A tryptophan, its broad indole ring set beside a methionine on a helix, is the landmark of this site on a DUF2849 domain-containing protein from Paracoccaceae. The binder is a helical minibinder of 71 residues. All structures and binding effects here are computed rather than measured, so they may be mistaken.

Target sequence: MSRKFIPGVISANDLREGHVVYMNDAGRWVLRLSDAAYLDDPVIAEMWLSIANAQTDRVVGAYLAPATLGPNGPEPAHFREAFRASGPSIEIPGS

Starting binder: SEKEIERALYLLIIMANSPPGKGPFAVLYEMLGGNAERVKNLIKKVAERHDDVSPKDVEKAISIIEELANQ

A model of the two together, with the target as the first chain:
Amino acid sequence: MSRKFIPGVISANDLREGHVVYMNDAGRWVLRLSDAAYLDDPVIAEMWLSIANAQTDRVVGAYLAPATLGPNGPEPAHFREAFRASGPSIEIPGS
Amino acid sequence: SEKEIERALYLLIIMANSPPGKGPFAVLYEMLGGNAERVKNLIKKVAERHDDVSPKDVEKAISIIEELANQ
Repeated sequence: MSRKFIPGVISANDLREGHVVYMNDAGRWVLRLSDAAYLDDPVIAEMWLSIANAQTDRVVGAYLAPATLGPNGPEPAHFREAFRASGPSIEIPGS
Repeated sequence: SEKEIERALYLLIIMANSPPGKGPFAVLYEMLGGNAERVKNLIKKVAERHDDVSPKDVEKAISIIEELANQ
């Protein structure tokens, strides 16, 4: 992030199956964005991301996916994250 | 990788007396095979490499690992 931290969730793809996963409050990988840990502190986010990136035998492509906090947990901050959360883990061309 | 584990550990040590508490230490402990001696040795190694790590944070981090080992 340049000057502004944007809160979010840690997302990656399962190494073996390729589907989208999110990290929850216990540091475990879950399937639903709404079950993910909402990270609004840049130091905490960096710490969890460092852990996620160390798990090279379980996940690939870990990053902080922008999210907003809704009544039932994290929600997508914009279209790309909504699409990623809603179906098969395929890239969206040109988006 | 080893660099990302050490970076995570550094961040955990400086936050040892602050939220988010014990949860991230538990994940790192499990990643390192549930080996308390190995994790404590890494804490000391990381603390030696970083002038901004306080003895209070190191003591708290070690106590958290010892608690995890006794569960």

The target's helix presents nonpolar Val43, Ile44, Met47, Trp48, Ile51 and Ala54, along with polar Glu46, Ser50 and Asn53. Nearby are Gly27 and Arg28 in a strand and Asp25, Ala26 and Gln55 in loops.

From the binder's first helix, Glu4 meets the target's Asn53 and Ala54, Arg7 pairs with Glu46, and Ala8 lies against Ser50, while Leu11, Leu12 and Met15 gather around Met47. From its second helix, Pro20 rests on the target's Ile44, Pro24 and Val27 on Trp48, and Met31 on Ala54 and Gln55. Each trial makes one substitution in the running best, which at first is this design.

## Trial 1: Ser1

Should the binder carry serine 1 to lysine, its predicted affinity for the target will hold steady. At the tip of the chain, serine only grazes the target's Asn53 and Ala54, and lysine is just as loosely associated with Ala54 and Thr56. Elsewhere, the binder's Arg7 gains contact with the target's Ser50, while its Val27 leaves Gly27. The new charge finds no partner, which may be why it matters so little. The starting design stays.

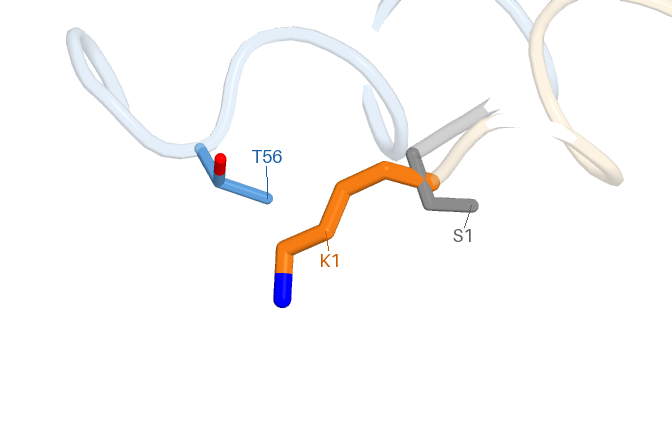
Serine 1 to lysine near the target's Thr56, with the old side chain in gray, the new one in orange and target residues in blue. These views use one predicted model apiece and draw its polar contacts as dashes; the description keeps to bonds found in a majority of the models.

## Trial 2: Arg7

The arginine 7 to aspartate variant is predicted to show weaker binding than the running best. Arginine reaches from the first helix to form a salt bridge with the target's Glu46. With aspartate, the binder cannot be reliably placed on the target. The likely cause is that a short, negative side chain both forfeits the bridge and brings like charges together. Arginine is kept.

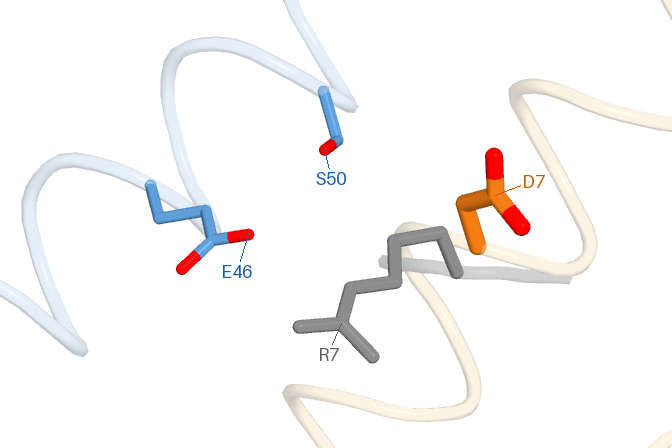
Arginine 7 to aspartate, with the target's Glu46 and Ser50.

## Trial 3: Leu12

With leucine 12 changed to lysine, the modelled affinity drops sharply. Leucine, in the first helix, lies against the target's Met47, whereas the lysine variant has no dependable bound arrangement. A long, charged side chain probably fits badly beside this methionine, where it would have to shed water without a compensating partner. The substitution is dropped.

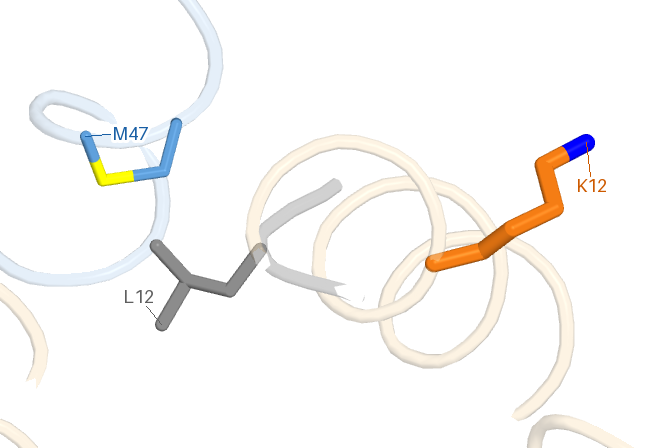
Leucine 12 to lysine, laid onto the earlier design's pose, with the target's Met47.

## Trial 4: Pro24

Proline 24 to asparagine: predicted binding deteriorates severely versus the running best. The compact proline ring, in the second helix, nestles against the target's Met47 and Trp48. Asparagine leaves the complex too uncertain to read contacts from. Its amide needs room and hydrogen-bond partners, and this nonpolar spot plausibly offers little of either. The running best is unchanged.

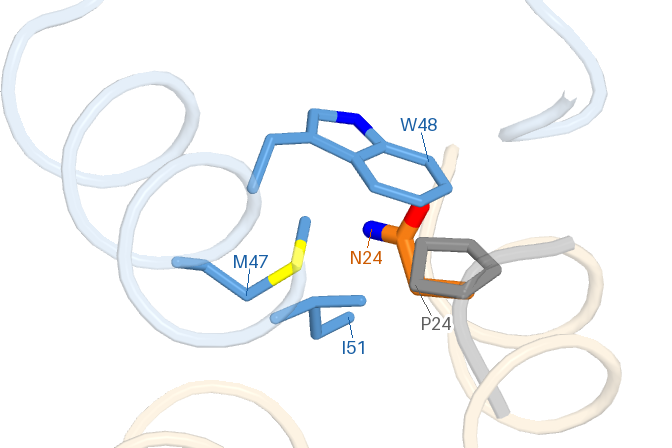
Proline 24 to asparagine, superimposed on the earlier design's pose, with the target's Met47, Trp48 and Ile51.

## Trial 5: Glu66

For glutamate 66 to aspartate, the computation gives essentially unaltered binding. This position is in the fourth helix, and neither residue makes lasting contact with the target. Shortening a side chain while keeping its charge, away from the interface, would be expected to do little. Glutamate stays.

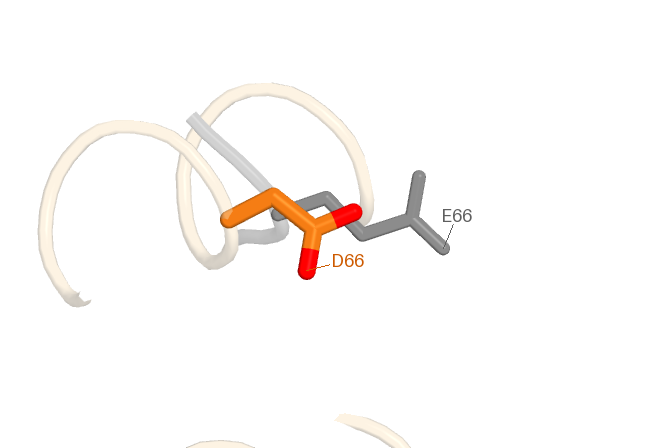
Glutamate 66 to aspartate, with no target residue close enough to be drawn.

## Trial 6: Pro24

Should the binder carry proline 24 to tryptophan, its affinity is predicted to fall steeply. Proline's contacts with the target's Met47 and Trp48 give way to a complex with no trustworthy placement. An indole might seem a natural partner for these nonpolar residues, but matching chemistry helps only if the side chain fits. Taken with asparagine, this suggests that space is limiting. The variant is set aside.

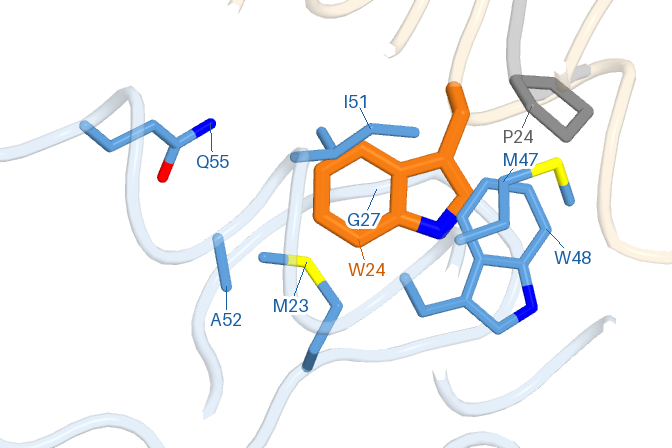
Proline 24 to tryptophan, among target residues including Met47, Trp48, Ile51 and Gln55.

## Trial 7: Pro24

The proline 24 to glycine variant is expected to bind more strongly than the running best. Where proline presses against the target's Met47 and Trp48, glycine only brushes them and Ile51. Lighter contact does not itself explain a gain. One reading is that removing the ring relieves crowding or frees the backbone, letting the second helix settle more comfortably. Gly24 is carried forward.

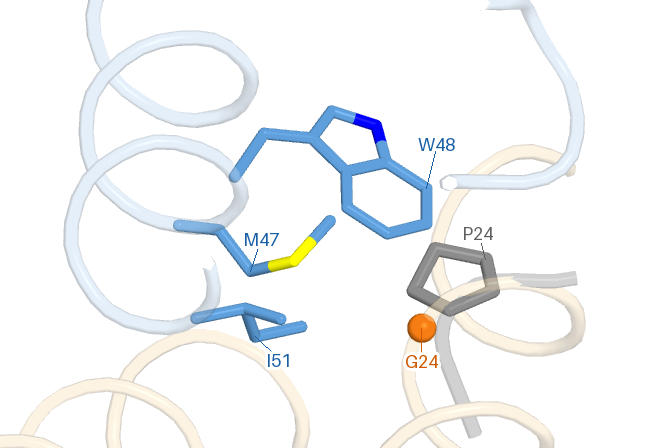
Proline 24 to glycine, with the target's Met47, Trp48 and Ile51.

## Trial 8: Leu11

The leucine 11 to arginine variant's computed affinity decreases greatly. Leucine, in the first helix, covers the target's Glu46 and Met47. Arginine could in principle pair with the glutamate, yet no convincing bound structure emerges. Nonpolar cover for Met47 seems to matter more here than another positive charge, especially as the binder's Arg7 already serves Glu46. Leucine is retained.

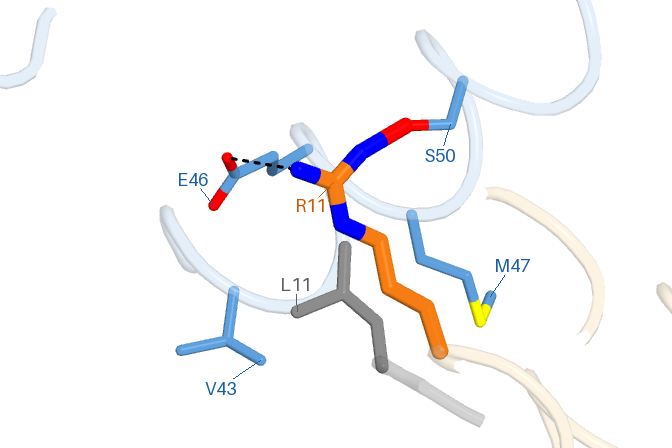
Leucine 11 to arginine, with the target's Val43, Glu46, Met47 and Ser50.

## Trial 9: Leu11

Leucine 11 to tyrosine: modelled binding holds steady versus the running best. The ring lies on the same target residues, Glu46 and Met47, and the binder's Ala8 picks up contact with Ile51. Since a large aromatic is accepted, arginine's difficulty is more likely charge than size. With no clear gain, tyrosine is not adopted.

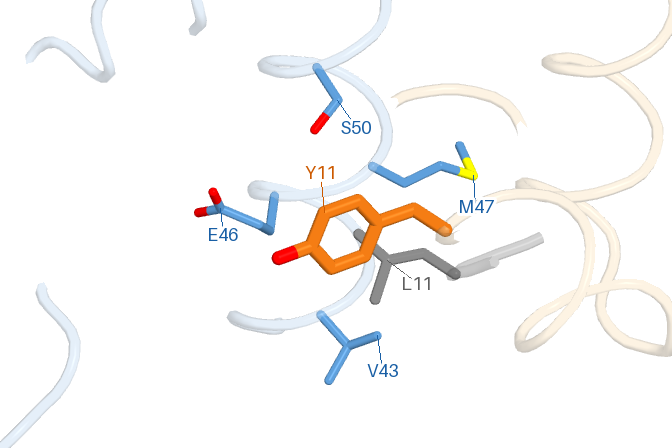
Leucine 11 to tyrosine, with the target's Val43, Glu46, Met47 and Ser50.

## Trial 10: Gly23

Glycine 23 to asparagine is computed to bind the target more tightly. Glycine, in the second helix, only skims the target's Trp48. Asparagine leans on that ring and forms a hydrogen bond to the backbone of Asp25 in the neighbouring loop. The same amide fares poorly at position 24, and the difference is probably that here it has a polar partner within reach. Asn23 joins Gly24 in the running best.

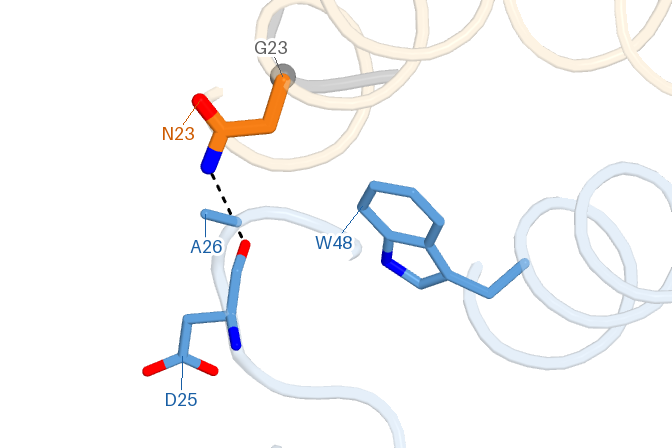
Glycine 23 to asparagine, with the target's Asp25, Ala26 and Trp48.

## Trial 11: Leu12

Should the binder carry leucine 12 to alanine, its predicted affinity will rise substantially. Alanine keeps only a faint touch on the target's Met47, where leucine makes full contact. The gains appear on the binder's second helix, where Val27 and Leu28 now close onto the target's Ile51.

Leucine may have been acting as a wedge, holding these surfaces apart, which would also fit the poor result with long lysine. The lesson is to look at what the neighbours gain when a side chain shrinks. Ala12 is carried forward with Asn23 and Gly24.

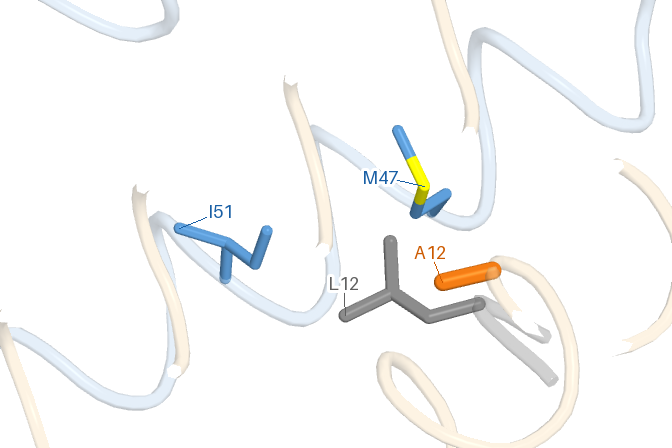
Leucine 12 to alanine, with the target's Met47 and Ile51.

## Trial 12: Ala8

The alanine 8 to isoleucine variant is expected to bind far more weakly than the running best. By now this first-helix alanine sits against the target's Ile51. Isoleucine reaches both Ser50 and Ile51, but the binder's Leu28 loses its hold on Ile51. The branched side chain appears to prop the interface open, so extra local contact comes at a neighbour's expense. Alanine stays.

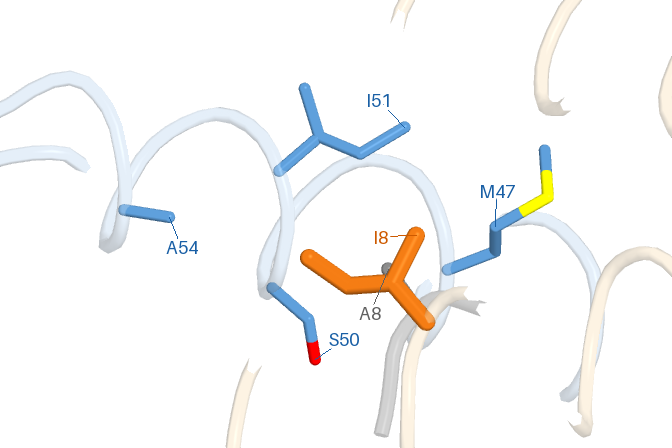
Alanine 8 to isoleucine, with the target's Met47, Ser50, Ile51 and Ala54.

## Trial 13: Ile5

With isoleucine 5 changed to threonine, the modelled affinity is maintained. Both residues, early in the first helix, make only glancing contact with the target's Ala54. The position seems peripheral enough to accept either a nonpolar or a polar branch. The running best keeps isoleucine.

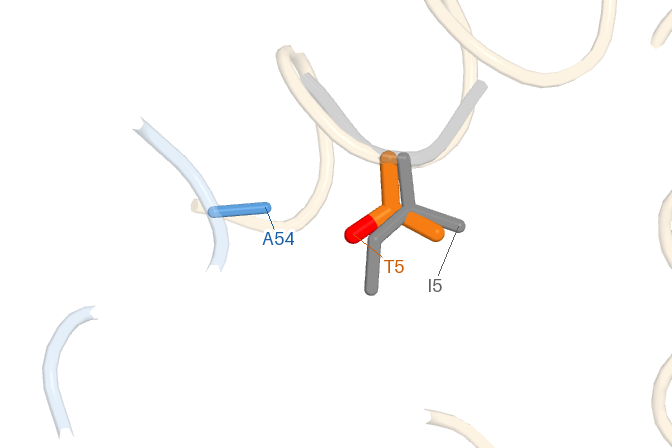
Isoleucine 5 to threonine, with the target's Ala54.

## Trial 14: Ala8

Alanine 8 to arginine: predicted binding deteriorates markedly versus the running best. Alanine's methyl group fits against the target's Ile51, while the arginine variant finds no well-defined position on the target. Bulk is the likely problem, as with isoleucine, and burying a charge could add to the cost. The substitution is discarded.

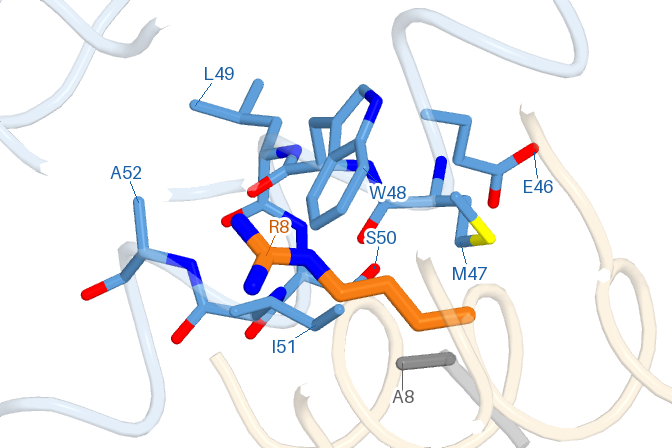
Alanine 8 to arginine, laid onto the earlier design's pose, with target residues including Glu46, Met47, Ser50 and Ile51.

## Trial 15: Gly24

For glycine 24 to alanine, the computed binding is about the same. The added methyl turns a light touch into firm contact with the target's Met47 and Trp48. The binder's Asn23 also gains Ala26 of the target, but its Val27 slips off Ile51. These shifts may cancel, suggesting that there is room for a methyl group but little more. Glycine is kept.

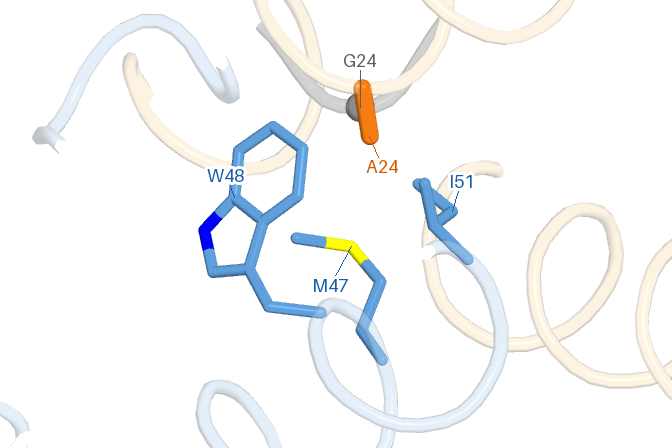
Glycine 24 to alanine, with the target's Met47, Trp48 and Ile51.

## Trial 16: Ala8

Should the binder carry alanine 8 to leucine, its affinity is expected to fall heavily. In place of alanine's snug contact with the target's Ile51, there is no reliable model of the complex. Leucine is uncharged and favors helices, so size is the simplest explanation shared with isoleucine and arginine. Alanine remains.

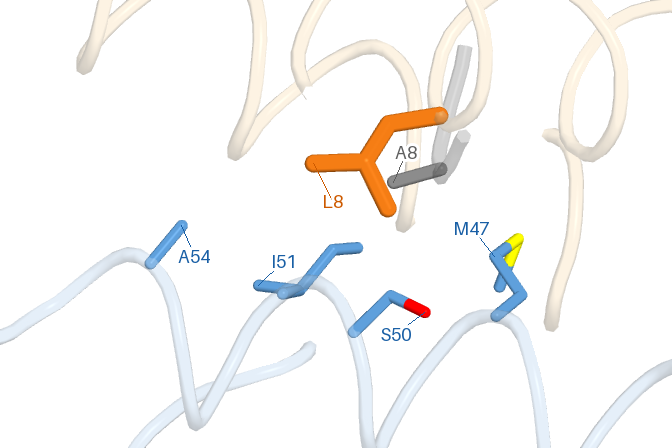
Alanine 8 to leucine, with the target's Met47, Ser50, Ile51 and Ala54.

## The resulting design

The overall best comes from trial 11 and combines proline 24 to glycine, glycine 23 to asparagine and leucine 12 to alanine. It is predicted to bind far better than the starting design, with a confidently modelled interface.

Final binder: SEKEIERALYLAIIMANSPPGKNGFAVLYEMLGGNAERVKNLIKKVAERHDDVSPKDVEKAISIIEELANQ

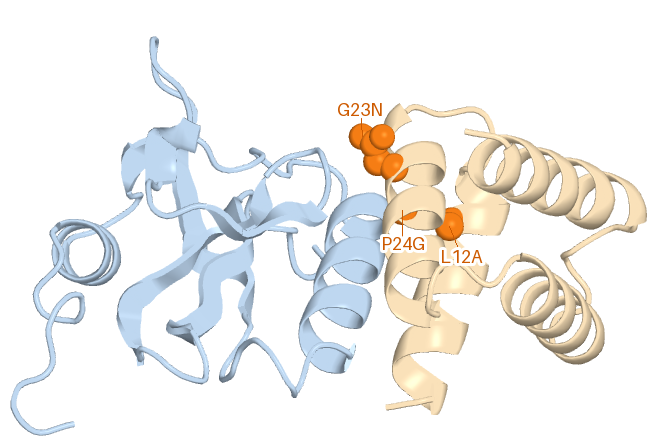
The whole final complex, with the target in pale blue, the binder in pale orange and the side chains that differ from the start as orange spheres.

## What this target wants

The predictions favor close nonpolar cover of the target's helix. Binder position 11 needs a sizeable uncharged side chain, leucine or tyrosine, over Met47, while Val27 and Leu28 cover Ile51, with Val27 also on Trp48. Met15 and Pro20 extend the contact toward the target's Val43 and Ile44, and Glu4 and Met31 toward Ala54, though these binder positions are not varied here.

Within that surface, small residues are preferred: alanine at binder positions 8 and 12, and glycine or alanine at 24. Polar groups are favored where they have partners, with Arg7 at the target's Glu46 and Asn23 at the backbone of Asp25. The final model also pairs the binder's Glu30 with the target's Arg28, a salt bridge that no trial tests directly.

The computed results argue against bulk at binder positions 8, 12 and 24, positive charge at 8, 11 and 12, and negative charge at 7. The substitutions tried at 1, 5 and 66 make little difference.